The target is a bacterial methionine–tRNA ligase, the enzyme that attaches methionine to its tRNA, and the sequence used here may be a single domain of it. The binding site spans strands and loops, mixing hydrophobic side chains with charged ones.

Target sequence: MISIEDFLRVELRVAVIKHAEPHPNADKLLVLKIDAGDGNQERQIVAGIKNYYTPEELIGKQIVIVNNLAPSVIRGVESQGMLLAAKDAEKLAILTTEKNVQPGSGIQ

Starting antibody Fv: VH: EVQLVESGGGLVQPGGSLRLSCAASGFTLSFYYMNWVRQAPGKGLEWVGQIINIFGNDTTHYAESVKGRFTISRDDSKNSLYLQMNSLKTEDTAVYYCARDTANYTNGAYWGQGTTVTVSS VL: DIVMTQTPLSLSVTPGQPASISCKSSQSLLGSGGISYLNWVLQKPGQSPQRLIYEASNRDSGVPDRFSGSGSGTDFTLKISRVEAEDVGVYYCMQGSIYPTFGQGTKLEIK

Backbone model:
Amino acid sequence: MISIEDFLRVELRVAVIKHAEPHPNADKLLVLKIDAGDGNQERQIVAGIKNYYTPEELIGKQIVIVNNLAPSVIRGVESQGMLLAAKDAEKLAILTTEKNVQPGSGIQ
Amino acid sequence: EVQLVESGGGLVQPGGSLRLSCAASGFTLSFYYMNWVRQAPGKGLEWVGQIINIFGNDTTHYAESVKGRFTISRDDSKNSLYLQMNSLKTEDTAVYYCARDTANYTNGAYWGQGTTVTVSS
Amino acid sequence: DIVMTQTPLSLSVTPGQPASISCKSSQSLLGSGGISYLNWVLQKPGQSPQRLIYEASNRDSGVPDRFSGSGSGTDFTLKISRVEAEDVGVYYCMQGSIYPTFGQGTKLEIK
Repeated sequence: MISIEDFLRVELRVAVIKHAEPHPNADKLLVLKIDAGDGNQERQIVAGIKNYYTPEELIGKQIVIVNNLAPSVIRGVESQGMLLAAKDAEKLAILTTEKNVQPGSGIQ
Repeated sequence: EVQLVESGGGLVQPGGSLRLSCAASGFTLSFYYMNWVRQAPGKGLEWVGQIINIFGNDTTHYAESVKGRFTISRDDSKNSLYLQMNSLKTEDTAVYYCARDTANYTNGAYWGQGTTVTVSS
Repeated sequence: DIVMTQTPLSLSVTPGQPASISCKSSQSLLGSGGISYLNWVLQKPGQSPQRLIYEASNRDSGVPDRFSGSGSGTDFTLKISRVEAEDVGVYYCMQGSIYPTFGQGTKLEIK
């Protein structure tokens, strides 16, 4: 079990996918450029969703990210956050907002 | 306590197959990057392949010398990592280690004791 | 592949004296955050490898402070300020920029 204080250390935000391309060094990963409400600065994240989504269908999709995740380097590509997805045995579905909100919106 | 225990090594003829296992305890294996590294008799360490965590959709990558012949897999219900080795060659003779990285990058933070594979005609 | 070159390949040291091992990479290991993805691993006789240094200069928990790592980019050094008998073994540098590669190893022996 975790405390509410533990959960509150995780900062979740809405972001919008602006660009997606295959990862150069990993066959199941995409490299995404996202707008997380940082003005004109796009953020880069790496996600294991290539087998479930085409780059084209991702453009403009609202997603939920862990905004304050420590940066990581995934097969040579820097990732500054992590998108949230639900997965069962056959499918992966990206968590999104039911209605559009502004990029960078908080989650409560 | 973090522990990694390799098993499944043995003597096999060239062209044969062997499956190595790495049983993990003290952590949830699927959240970490895991590597197989080998060491031929009297030689240095050589990376064999890697599987990343579930957040990276279990993406694998292999050294050129083993690509197409070796396959890494993971069984989450058993908290175990596997190396399936096919079309074995005498140059695959080595002690095989599994190693855990941290979640942020490849750094070889924990190693098992190793299991010996001998490929000879 | 990123080629890692260690020098020397063998080192014989009188107890209490310092030792130094060099590691050079064929490509920069420096990440955008200023971190070099270079690790030092020790394999003692009859044992599996164990990590000593990560991110070029950070000691792992339990590693004596006589071990220090330095360097950035392509040139890295492991120093032992006062060699002890328990330090014998083979030292490897290992890069983790994309996927790991190892130096050839440096065998440290007591003279």

Binder residues are marked HC (heavy chain) or LC (light chain) and numbered sequentially along each chain; unmarked residues belong to the target. The site includes the stretch from Ser72 to Glu78, the loop from Asn25 to Leu29, and Val46, Gly48, Met82 and Lys87. All structures and binding outcomes described here are computed predictions, and none is an experimental measurement. Each round modifies the current lead, the best design up to that point.

## Round 1

With HC G56L and HC D58P, both in CDR-H2, the variant ranks level with the starting design, which stays the lead. HC Gly56 only grazes Leu29 and Gly48, whereas leucine packs against Val46 and Ile74. HC Pro58, like the aspartate it replaces, just brushes Lys28. Meanwhile, HC Asn57 loses its hydrogen bond to Lys87 and HC Thr59 its packing against Ala26, so gains and losses may cancel.

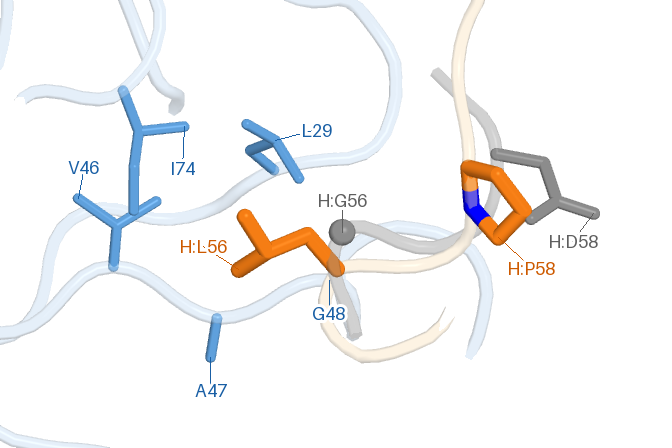
HC G56L and HC D58P are shown with old side chains in gray, new ones in orange, and target Leu29, Val46, Ala47, Gly48 and Ile74 in blue. Each close-up shows one of several predicted models, with close polar atoms joined by dashes; the discussion ignores those that don't recur across predictions.

## Round 2

HC I52L ranks higher and becomes the current lead. At this CDR-H2 position, isoleucine rests against Leu29, while leucine lies against Arg75. Moving the branch point one carbon outward may suit the arginine, whose long aliphatic stem offers a packing surface despite its charged tip.

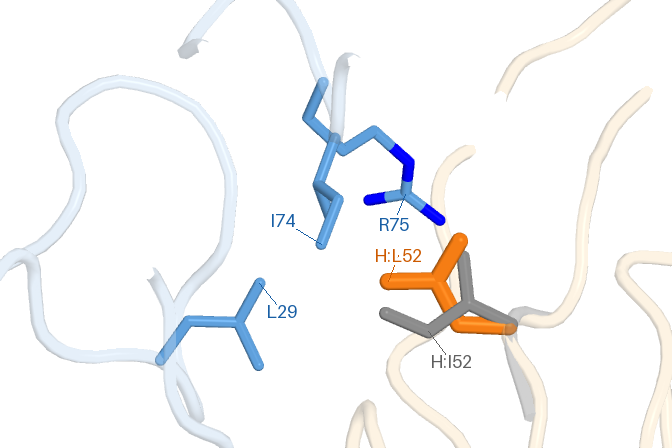
HC I52L is shown beside target Leu29, Ile74 and Arg75.

## Round 3

The CDR-L1 mutation LC G31H leaves the ranking essentially unchanged and is not kept. Glycine has only marginal contact with Glu78, and histidine packs against Val73. The added contact brings no evident benefit.

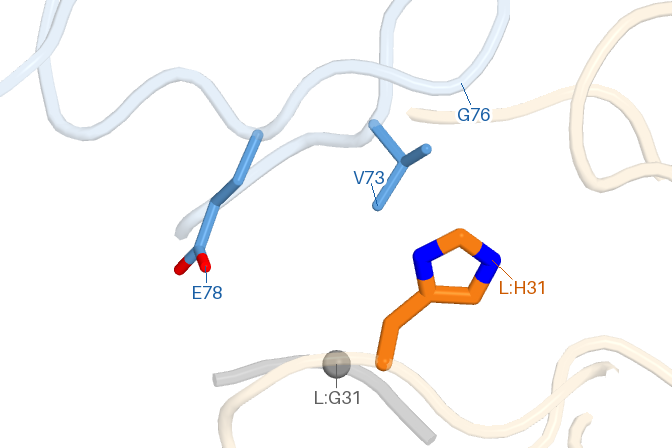
LC G31H appears with target Val73, Gly76 and Glu78.

## Round 4

Combining HC Q50E with LC Y37K gives a variant that ranks far lower, and both are dropped. In the current lead, HC Gln50 in CDR-H2 hydrogen-bonds to Arg75, while LC Tyr37 in CDR-L1 packs against Val73 and hydrogen-bonds to Glu78. The variant cannot be placed reliably on the target. Although the new charges look complementary to Arg75 and Glu78, burying them or losing the aromatic ring could be costly.

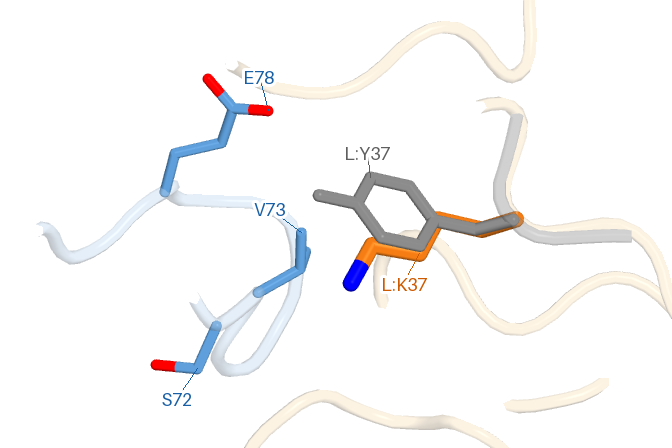
LC Y37K is shown near target Ser72, Val73 and Glu78, with the variant superimposed on the earlier design's pose.

## Round 5

Introduced alone, HC G56L ranks higher and is carried forward. Where glycine merely skims Leu29, leucine settles against Leu29, Val46 and Ile74, plausibly shielding this hydrophobic patch from water. The contrast with round 1 could reflect either the absence of HC Pro58 or the presence of HC Leu52.

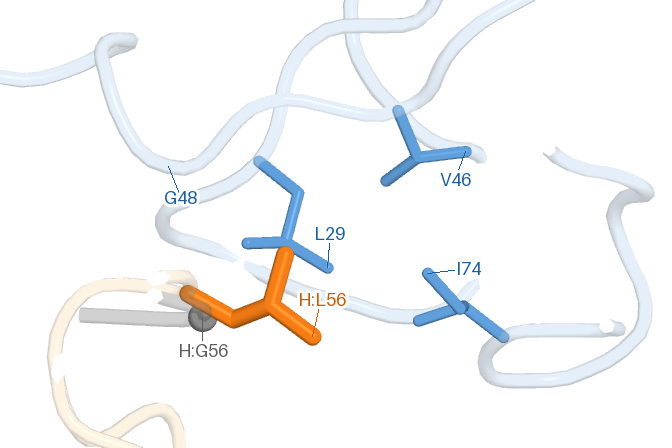
HC G56L is drawn among target Leu29, Val46, Gly48 and Ile74.

## Round 6

The pair HC L52W and HC Y105F ranks far below the current lead and is discarded. Beforehand, HC Leu52 packs against Arg75 and HC Tyr105 in CDR-H3 lightly contacts Val73; afterward, the binding geometry is too uncertain to describe. Tryptophan may be too bulky here, though its effect cannot be separated from the loss of the tyrosine hydroxyl.

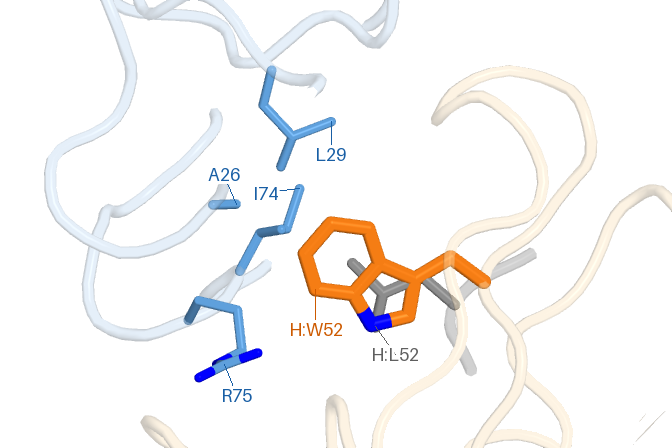
HC L52W is shown with target Ala26, Leu29, Ile74 and Arg75.

## Round 7

With HC L52D, the design ranks far lower, so leucine stays. Aspartate replaces the packing against Arg75 with a salt bridge to the same residue. The ion pair probably fails to repay the cost of stripping water from a carboxylate and giving up nonpolar contact.

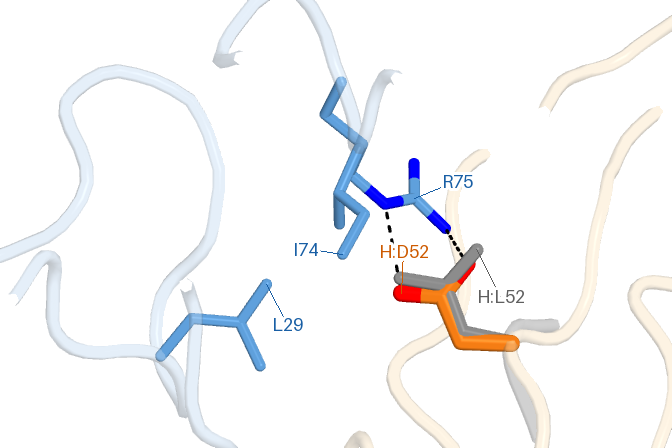
HC L52D appears alongside target Leu29, Ile74 and Arg75.

## Round 8

HC Y33L, in CDR-H1, ranks about even with the current lead and is not adopted. Tyrosine only grazes Ile74, and leucine has no persistent target contact. Elsewhere, HC Tyr105 gains packing against Ser72, LC Ser32 a hydrogen bond to Gln80, and LC Ser97 a main-chain hydrogen bond with Arg75, yet these additions do not lift the ranking.

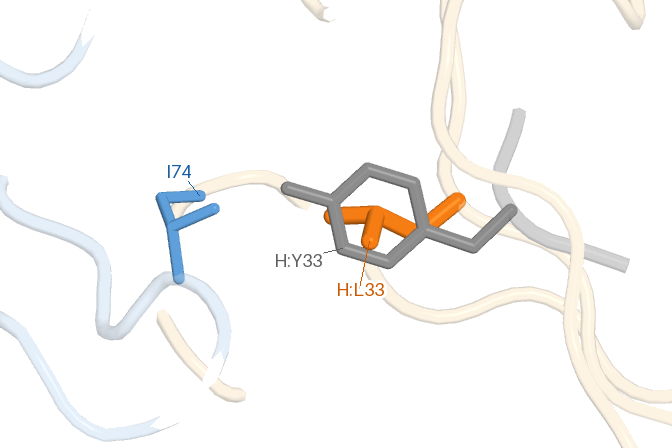
HC Y33L is drawn next to target Ile74.

## Round 9

The variant carrying LC S97V ranks higher and takes over as the current lead. Serine and valine at this CDR-L3 position make the same backbone-to-backbone hydrogen bond with Gly76, so the contacts do not explain the gain. One possibility is that β-branched valine steadies the loop.

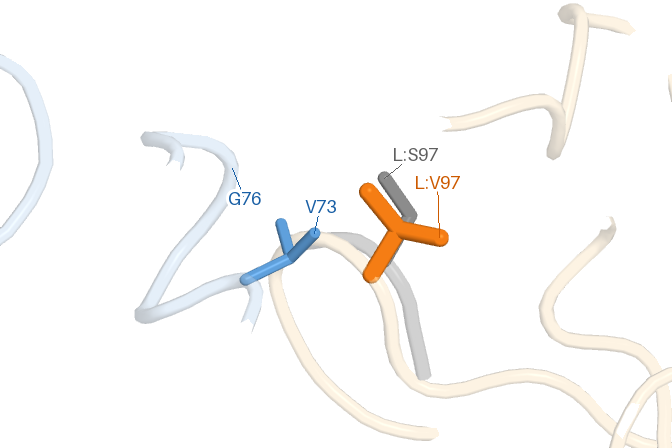
LC S97V is shown with target Val73 and Gly76.

## Round 10

Together, HC L52I and HC D58E rank far lower, and neither is retained. HC Ile52 packs against Leu29 in place of Arg75, and HC Glu58 loses the aspartate's faint contact with Lys28. The result agrees with the preference for leucine in round 2, but the glutamate may also contribute.

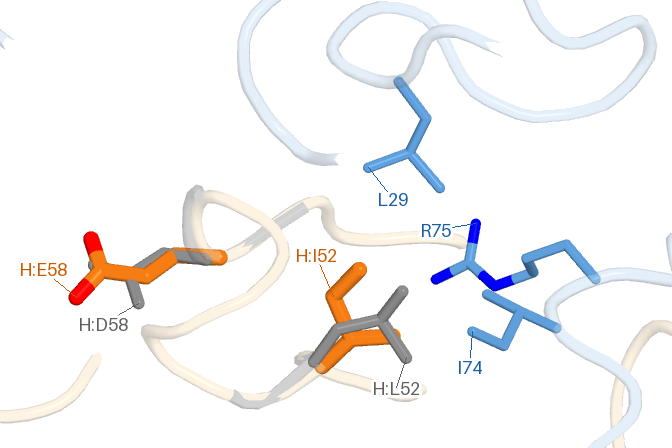
HC L52I and HC D58E are shown with target Leu29, Ile74 and Arg75.

## Round 11

When HC L52W is paired with LC S32Y, the design ranks far lower and the current lead stands. The mutations replace HC Leu52, which lies against Arg75, and LC Ser32 in CDR-L1, which hydrogen-bonds to Glu78 through backbone and side chain. No trustworthy arrangement of the complex emerges. The tryptophan shared with round 6 is a reasonable suspect, although neither round tests it alone.

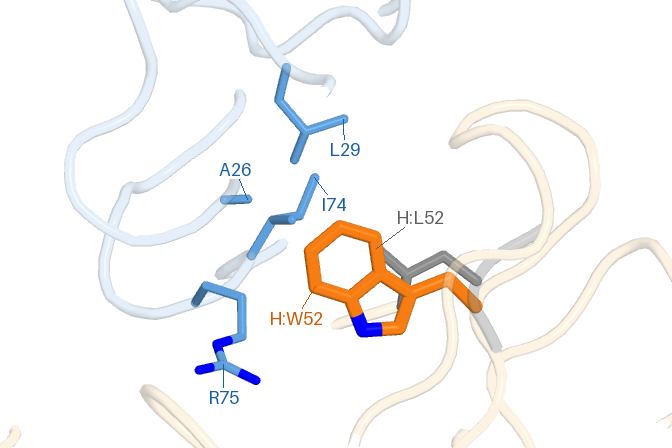
HC L52W is drawn near target Ala26, Leu29, Ile74 and Arg75.

## Round 12

HC N57A makes no appreciable difference to the ranking and is set aside. Alanine packs against Lys28 and Gly48 as asparagine does, suggesting that this CDR-H2 contact does not need the amide. HC Asn104 in CDR-H3 also loses its packing against Ser72, with no evident net penalty.

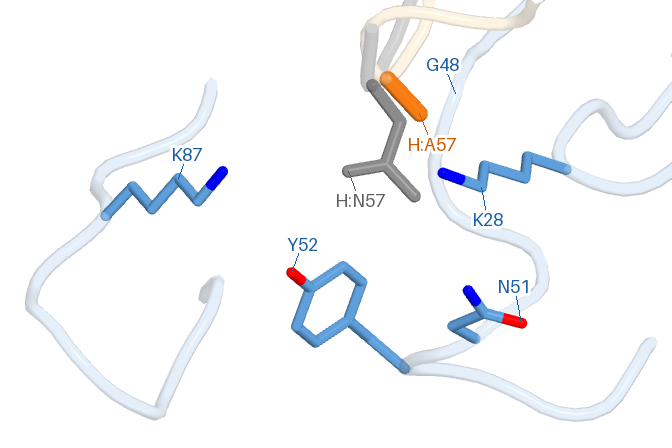
HC N57A appears among target Lys28, Gly48, Asn51, Tyr52 and Lys87.

## Round 13

HC G108I combined with LC S32G ranks higher, and both enter the current lead. Neither glycine nor isoleucine at HC position 108, in CDR-H3, has lasting contact with the target. LC Gly32 keeps the backbone hydrogen bond to Glu78 but lacks the one from the serine side chain. Elsewhere, HC Asn104 gains a backbone hydrogen bond to Ser72, and LC Ile98 stops packing against Asn25. A shift in loop shape may underlie the gain, which cannot be assigned to either mutation alone.

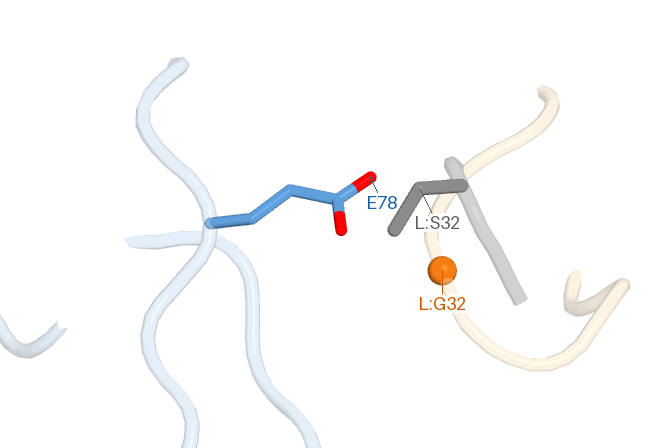
LC S32G is shown beside target Glu78.

## Round 14

After HC F55Y, the ranking is much the same, and phenylalanine is kept. Either ring at this CDR-H2 position rests against Met82, so the added hydroxyl seems tolerated but unnecessary.

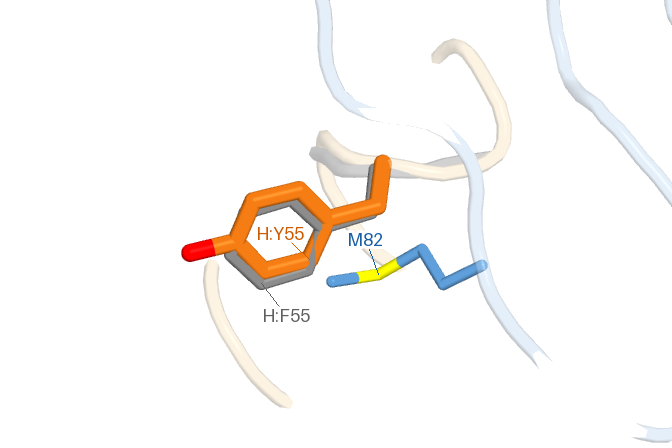
HC F55Y is drawn with target Met82.

## Round 15

A variant with HC L52I and LC Y37R ranks far lower and is rejected. HC Ile52 only brushes Leu29 and Arg75, giving up leucine's packing against the latter. LC Arg37 still packs against Val73, but puts a flexible, charged side chain where a ring was. Either change could outweigh the contacts gained elsewhere: HC Leu56 against Val46 and Ala47, and a main-chain hydrogen bond between HC Asn104 and Val73.

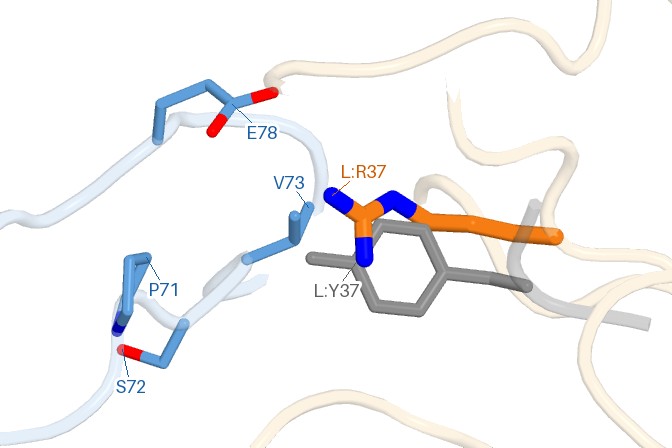
LC Y37R appears with target Pro71, Ser72, Val73 and Glu78.

## The resulting design and its interface

The best design overall is the lead from round 13, which ranks far higher than the start. It carries HC I52L, HC G56L, HC G108I, LC S32G and LC S97V.

Final sequence: VH: EVQLVESGGGLVQPGGSLRLSCAASGFTLSFYYMNWVRQAPGKGLEWVGQILNIFLNDTTHYAESVKGRFTISRDDSKNSLYLQMNSLKTEDTAVYYCARDTANYTNIAYWGQGTTVTVSS VL: DIVMTQTPLSLSVTPGQPASISCKSSQSLLGGGGISYLNWVLQKPGQSPQRLIYEASNRDSGVPDRFSGSGSGTDFTLKISRVEAEDVGVYYCMQGVIYPTFGQGTKLEIK

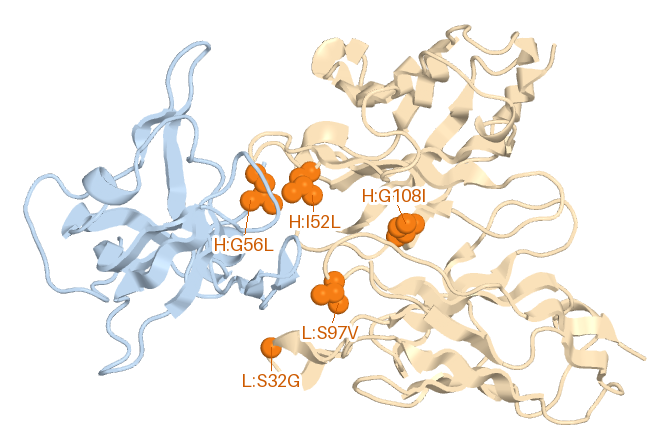
The whole final complex shows the target in pale blue, the binder in pale orange, and side chains that differ from the start as orange spheres.

The confidently predicted interface centers on Arg75. HC Leu52, framework HC His61, LC Ile98 and LC Tyr99 pack around it, while HC Gln50 and the HC Thr59 backbone supply hydrogen bonds. The predictions favor leucine at HC position 52 and another at HC position 56 to cover Leu29 and Ile74. Aromatic rings flank these contacts: phenylalanine or tyrosine at HC position 55 against Met82, and LC Tyr37 against Val73. Asparagine and alanine serve about equally at HC position 57, beside Lys28 and Gly48.

Backbone hydrogen bonds join HC Asn104 to Ser72, LC Val97 to Gly76, and LC Gly32 to Glu78. Valine is favored over serine at LC position 97, whereas LC Gly32 and HC Ile108 are supported only as a pair.

At HC position 52, the predictions disfavor isoleucine and aspartate, even though the latter forms a salt bridge. They also argue against tryptophan there, and against charged replacements for HC Gln50 or LC Tyr37, although that evidence comes only from paired mutations.